User: The target is deoxyuridine 5'-triphosphate nucleotidohydrolase from Gammaproteobacteria, and the binder is an antibody Fv.

Target: MHVNVLVKLLDNITLPKYATAGSGAVDLQANISRALRILPGAVKTVPTGLAVALPEGYGMFISSRSGLAIQHNIIVLNAPGLIDSDYRGEVRVVLKNTGDTVFFIHPGARVAQAFLVQLPTIQWRVVQDLPDTDRGAGGFGHTGTA

Starting design: VH: QVQLQQPGTDLVKPGASVKLSCKASGYIFTDHVMHWVKQRPGQGLEWIGNIYPAEGLSNQNEKFKNKATLTVDKSSSTAYMHLSSLTSEDSAVYYCAIFGIYDDYWGQGTTLTVSS VL: DIVMTQSQKFMSTSVGDRVSVTCKASQNVEDQVAWYQQKPGQSPKALIYSEDLRFSGVPDRFTGSGSGTDFTLTISDVQSEDLTEYFCEQGYTRKLTFGGGTKLEIK

A model of the two together, with the target as the first chain:
Amino acid sequence: MHVNVLVKLLDNITLPKYATAGSGAVDLQANISRALRILPGAVKTVPTGLAVALPEGYGMFISSRSGLAIQHNIIVLNAPGLIDSDYRGEVRVVLKNTGDTVFFIHPGARVAQAFLVQLPTIQWRVVQDLPDTDRGAGGFGHTGTA
Amino acid sequence: QVQLQQPGTDLVKPGASVKLSCKASGYIFTDHVMHWVKQRPGQGLEWIGNIYPAEGLSNQNEKFKNKATLTVDKSSSTAYMHLSSLTSEDSAVYYCAIFGIYDDYWGQGTTLTVSS
Amino acid sequence: DIVMTQSQKFMSTSVGDRVSVTCKASQNVEDQVAWYQQKPGQSPKALIYSEDLRFSGVPDRFTGSGSGTDFTLTISDVQSEDLTEYFCEQGYTRKLTFGGGTKLEIK
């Protein structure tokens, strides 16, 4: 199943693509001219060179790449970062260095992954009482006995 | 010992075209973006554009989009800039450069003279 | 495009002085600012990257500072060979942009 997403390329870049047929996300690349220093604990925004128009009812989420997180302690700070369907600005990735060493993001490096999600709109229905369940108001440690 | 080798001078006639070269050595050519910079006598530095050698994708300053074309030859580790429809305004030193984390490397520059 | 502005084209100084060259970016560049020195007839020589880091072999008298949109190259104990031209540069976006340059001259 494909969903059409309009994209404006702000620079001559490689369009993000799925790595494999089973991939749920496309990789976003750093659209920078020099390596970007991220000090321990620092937060930096990384331009991607992309602006998108998502179909109504869809959002785009931006999340960490597991390799950067595991090997270098670099995460997307606001993951999952939501791009609303009416946002037309450049997609920017917010990275945090959670490690204790300096890290450099190289031009063209894959810094995040993005995936599309259909987002229903909440319609609230206020009630006096919620329907009963076996769980009820039970939180952690709730177990049923038969 | 990263090196960017450029010819020292080139003399061309107005209206002609020229292809400036920048031969890279001492690093993996496809690992670094190649930048081109123009400097007219007594003037500041002006970015012309860059090229990603692995993909062959280039980005250019709008001022140069109809003047300069950037290409690479991966087999010879050489970047090229083609300048067309030359005028006296194109007389300048043209640098190629790459930017590493710990050092920047600039060619020595090619002095292009456009003279009838 | 991000504009890098060096408001002073020329600055007068003396050997032994402390001088500061300033550069203003038109928007936040995440401290992706480099400083170059260029002597007449030579290619640019990189001094500072990532706002405050010295390239290898650059003397300690050159220091970079600043944040956001305002950046400074400070030369302490100016030497005669330092009386030349300095450029700032931003490398945050794919399009590099340079400041117009500041020439240090003897007073």

How does the binder sit?

Expert: All structures and binding effects here are computed rather than measured, and may be mistaken. Numbering runs sequentially along each chain, without an antibody scheme.

VL CDR3 lies along the target loop carrying S33 and R34, and that arginine forms salt bridges with VL E89 and VH D104. Other VL residues meet target strand residues R37, K44 and T45. VH CDR2 covers target N12 to T14, while VH I101 rests against target F104 and H106.

User: VL T93 hydrogen-bonds to target S33 through its backbone. What happens to binding with VL T93D?

Expert: Predicted binding stays put, so the starting design remains the baseline. Aspartate makes the same bonds, probably because they depend on the main chain rather than the side chain.

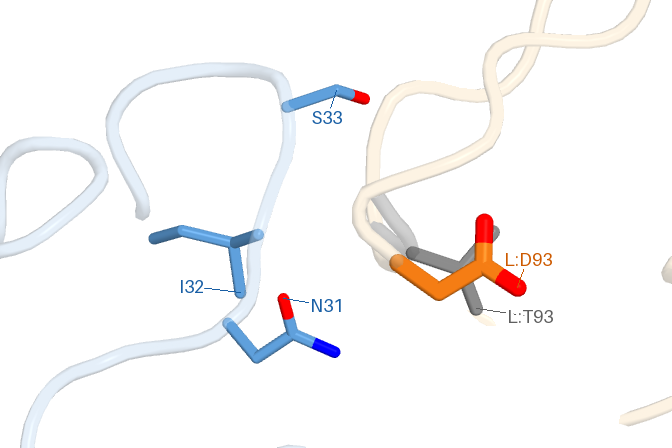
VL T93D beside target N31, I32 and S33, with the old side chain gray, the new one orange and target residues blue. Each close-up shows one of several predicted models, with close polar atoms joined by dashes; the discussion ignores those that don't recur across predictions.

User: The backbone of VL G91 hydrogen-bonds to target S33 and R34. Would you expect VL G91L to destabilise the complex?

Expert: Yes, the complex is predicted to be greatly destabilised. No reliable binding arrangement emerges, so there are no new contacts to read. Glycine, having no side chain, may allow a close approach between backbones that leucine obstructs.

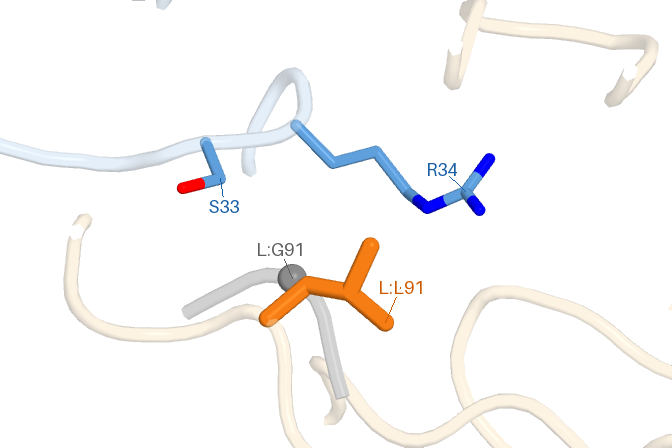
VL G91L with target S33 and R34.

User: VH V33, in CDR1, only grazes target P107. Is the VH V33H mutant predicted to bind more strongly?

Expert: Yes, it appears stronger in the prediction and becomes the baseline. Histidine still only grazes target P107. Elsewhere, VH E55 gains a hydrogen bond to target T14, and VL R94 loses its packing against target I13. The effect may be indirect, as the local contacts don't explain it.

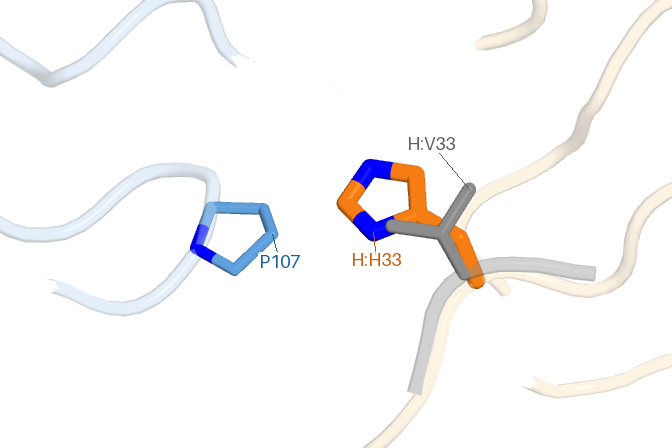
VH V33H with target P107.

User: VH H35, in CDR1, lightly touches target S33, which the VL G91 backbone also holds. Is VH H35N with VL G91S harmful or helpful to the complex?

Expert: Very harmful, according to the prediction. VH N35 makes no lasting target contact. VL S91 leans against target R34 but lacks glycine's backbone bonds, and VL T93 loses its bond to the target S33 backbone. Even serine may be too large here, though the VH mutation could contribute.

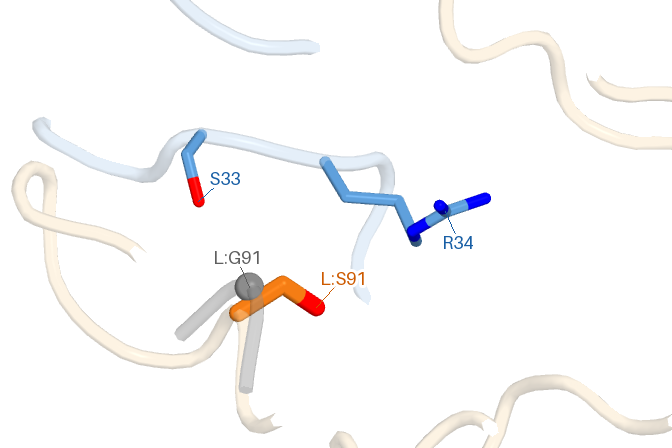
VL G91S with target S33 and R34.

User: In VL CDR3, E89 pairs with target R34, while R94 lies against target D11 and N31 and hydrogen-bonds to the latter. Is VL E89I with VL R94D predicted to improve on the baseline?

Expert: No, it is a large predicted step backward. Isoleucine gives up the salt bridge, and VL Y36 also loses its hydrogen bond to target R34. VL D94 still touches target N31 but puts a negative charge near target D11. Lost attraction and added repulsion are both plausible causes, and this mutant cannot separate them.

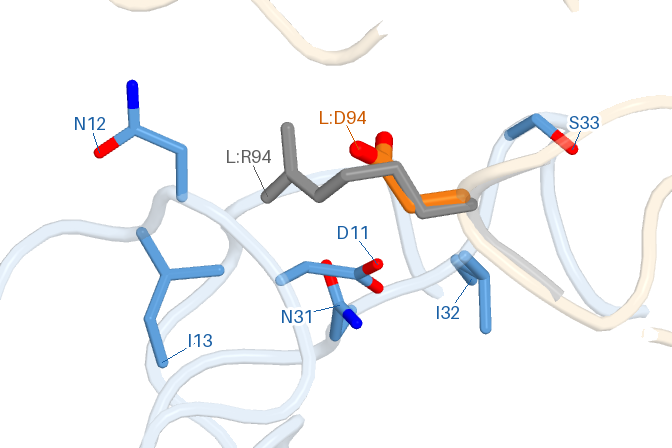
VL R94D with target D11 to I13 and N31 to S33.

User: VH D104, in CDR3, forms a salt bridge with target R34. VL E30, in CDR1, hydrogen-bonds to target K44 and T45. Is binding lost with VH D104Q plus VL E30D?

Expert: Yes, predicted binding declines. The neutral glutamine hardly reaches target R34. The shorter VL D30 forms a salt bridge with target K44 but drops the earlier hydrogen bonds. VL D31 gains a salt bridge to target R37, yet VL Q32 and G91 lose bonds to target R34 and S33, respectively. The new charge pairs probably cannot offset these losses.

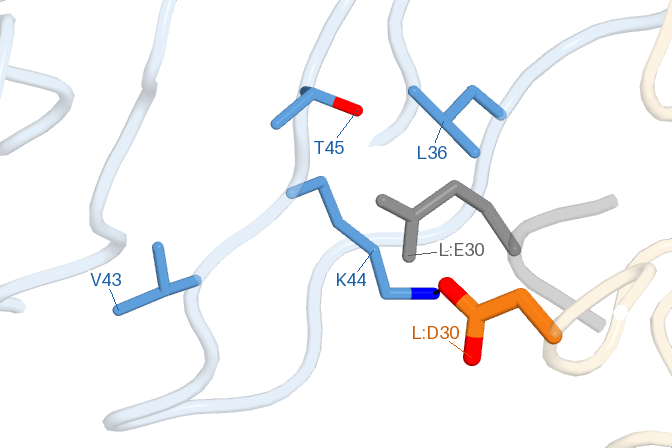
VL E30D with target L36, V43, K44 and T45.

User: VL S50, in CDR2, rests against target R37 and bonds to it through its backbone. Suppose VL S50D is introduced: what happens to binding?

Expert: Modelled binding decreases. Aspartate keeps both contacts and adds a salt bridge to target R37, so the contacts don't account for the decline. One possibility is that another negative charge is costly beside VL D52, which pairs with that arginine in the starting design.

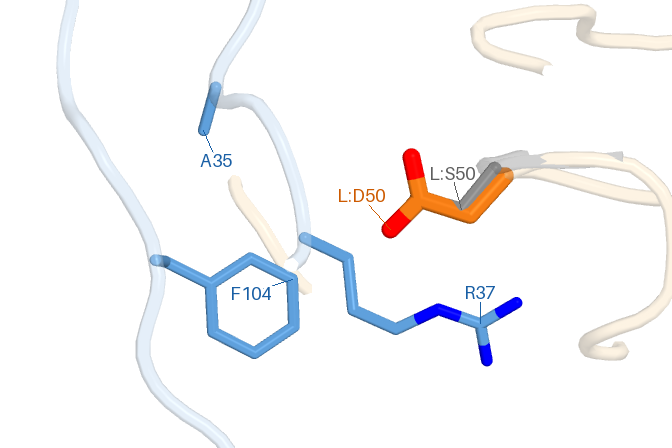
VL S50D with target A35, R37 and F104.

User: In VL CDR3, K95 skims target D11, and G91 bonds to target S33 and R34. Would you expect VL G91K with VL K95R to destabilise the complex?

Expert: Yes, severe destabilisation is expected. The binder cannot be placed on the target with confidence. Lysine to arginine preserves charge, so crowding at VL 91 seems the likelier cause, as with leucine, although neither mutation is isolated.

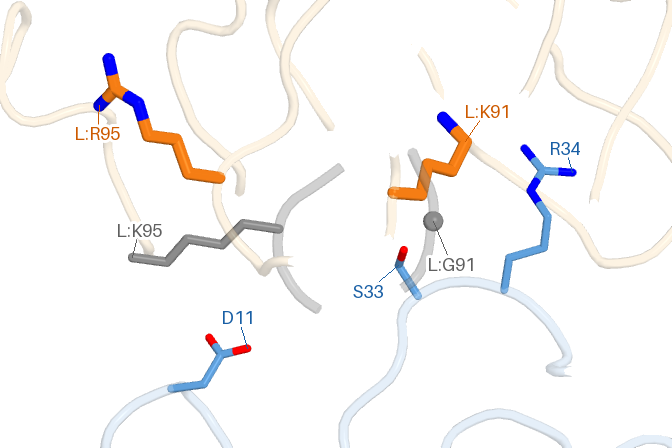
VL G91K and K95R with target D11, S33 and R34.

User: Target R34 meets VL E89 through a salt bridge and VL G91 backbone to backbone. Is the mutant with VL E89D and VL G91V predicted to bind more strongly?

Expert: No, it is predicted to bind far more weakly. VL D89 has no stable target contact, perhaps because it keeps the charge but lacks the reach. VL V91 touches target R34 without the backbone bonds, and VL Q32 loses its bonds to target R34 and A35. VL Y49 picks up a bond to target A35, suggesting a shifted fit to which either mutation could contribute.

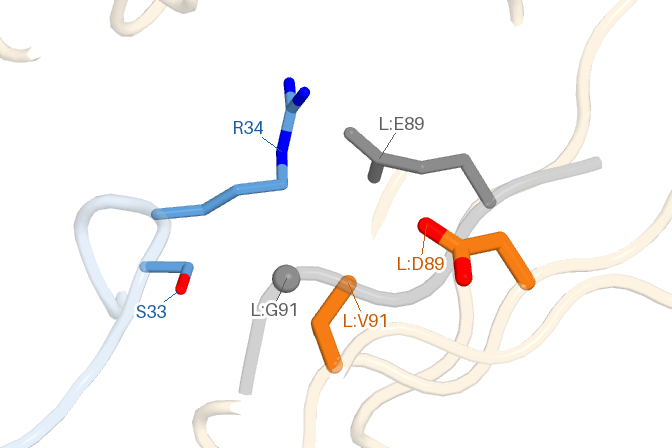
VL G91V and E89D with target S33 and R34.

User: VL Q90 has only a glancing contact with target S33, next to the backbone bonds of VL G91. Is VL Q90T with VL G91I harmful or helpful?

Expert: The computed effect is strongly harmful. No dependable structure of the complex results. Branched isoleucine plausibly keeps the two loops apart, though an effect of the threonine cannot be excluded.

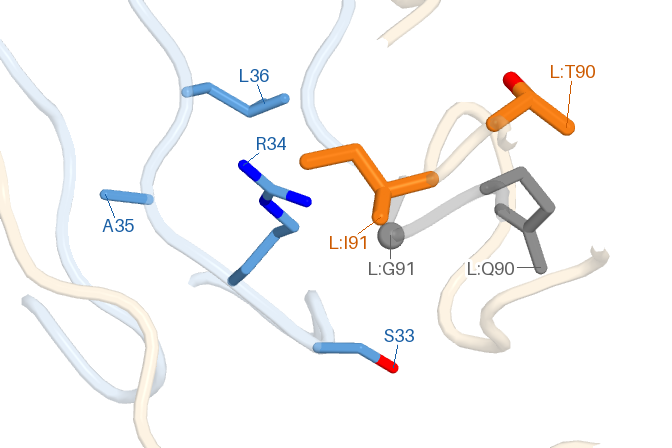
VL G91I and Q90T with target S33 to L36.

User: VL Q32, in CDR1, hydrogen-bonds to the backbone of target R34 and A35 and touches target L36. VL S50 sits against target R37. Is VL Q32N with VL S50F predicted to improve on the baseline?

Expert: Yes, it is a predicted improvement, and both mutations join VH V33H in the baseline. Asparagine keeps the two hydrogen bonds but gives up target L36. Phenylalanine keeps the contacts with target R37 and also reaches target F104, while VL Y49 now packs against target R34. The added aromatic packing is a plausible reason, but neither mutation can take the credit alone.

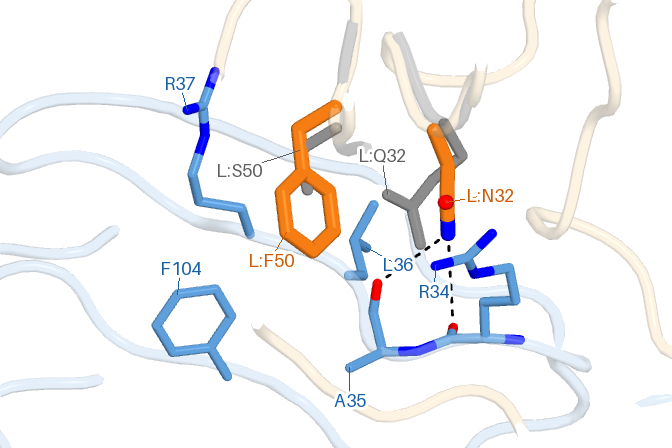
VL Q32N and S50F with target R34 to R37 and F104.

User: VL Y92, in CDR3, hydrogen-bonds to target T45 and R92 and lies against target T45 and P47. VH H35 just brushes target S33. Is binding lost with VH H35Y plus VL Y92T?

Expert: Yes, predicted binding declines sharply. VH Y35 gains packing and a hydrogen bond at target S33, but VL T92 makes only faint contacts. VL E30 also loses its hydrogen bonds to target K44 and T45. New salt bridges from VL E30 and D31 apparently don't compensate. Threonine is probably too short to replace the ring, though added bulk at VH 35 may also matter.

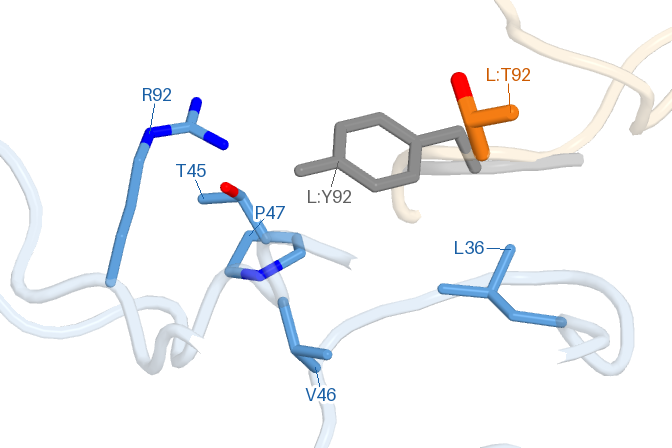
VL Y92T with target L36, T45, V46, P47 and R92.

User: VH D104 pairs with target R34, and VL L96, in CDR3, packs against target S33 and R34. What happens to binding with VH D104Y and VL L96M?

Expert: Predicted binding stays about level, and the baseline is unchanged. Methionine preserves the packing. Tyrosine replaces the salt bridge with packing and a hydrogen bond to target R34. That arginine also gains bonds from VL N32 but loses contacts with VL Y36 and Y49, so the exchanges may roughly cancel.

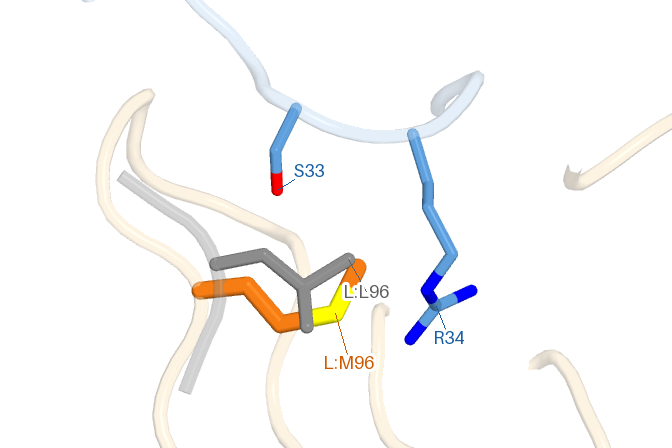
VL L96M with target S33 and R34.

User: VL L53, in CDR2, now makes only slight contact with target R37. Would you expect VL L53F to destabilise the complex?

Expert: No, predicted stability is about the same, and the baseline keeps leucine. Phenylalanine touches target R37 just as lightly, suggesting a peripheral position where the ring adds little.

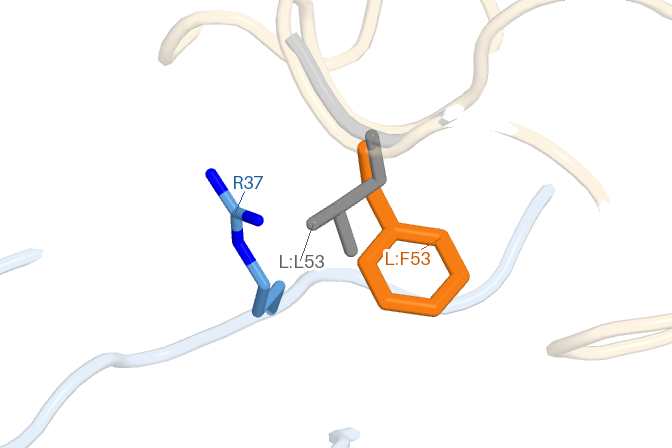
VL L53F with target R37.

User: Which design is best overall?

Expert: The one carrying VH V33H, VL Q32N and VL S50F. It is predicted to be far better than the starting design, and its interface is modelled with confidence.

Final design: VH: QVQLQQPGTDLVKPGASVKLSCKASGYIFTDHHMHWVKQRPGQGLEWIGNIYPAEGLSNQNEKFKNKATLTVDKSSSTAYMHLSSLTSEDSAVYYCAIFGIYDDYWGQGTTLTVSS VL: DIVMTQSQKFMSTSVGDRVSVTCKASQNVEDNVAWYQQKPGQSPKALIYFEDLRFSGVPDRFTGSGSGTDFTLTISDVQSEDLTEYFCEQGYTRKLTFGGGTKLEIK

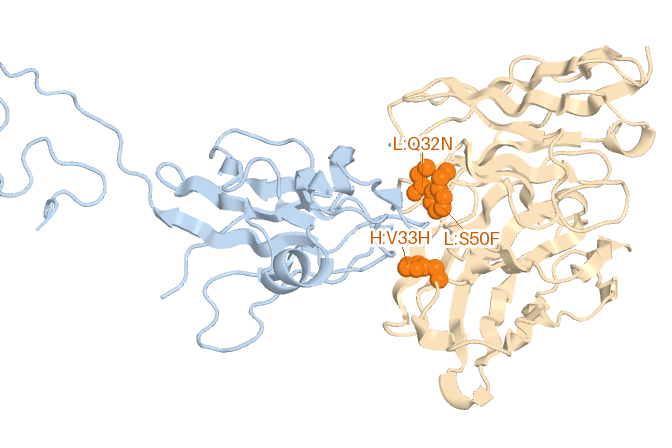
The whole final complex, with the target pale blue, the binder pale orange and the side chains that differ from the start as orange spheres.

User: What does this target want from a binder?

Expert: The predictions favor a close backbone fit to target S33 and R34, with glycine at VL 91. Every mutant replacing it fares far worse, although only leucine appears alone. Around target R34, they favor the long acidic VL E89, the hydroxyl of VL Y36, and a VH 104 side chain that engages the arginine: aspartate, or tyrosine when paired with VL M96.

The favored design also keeps VL E30 and Y92 for hydrogen bonds to target T45, and positive VL R94 near target D11, all inferred from double mutants. It has histidine at VH 33, and VL N32 together with aromatic VL F50 against target R37 and F104. VL 93 tolerates aspartate and VL 53 phenylalanine.

The predictions argue against bulk at VL 91, shorter side chains at VL 30, 89 and 92, and aspartate at VL 94 or VL 50, even though the latter adds a salt bridge.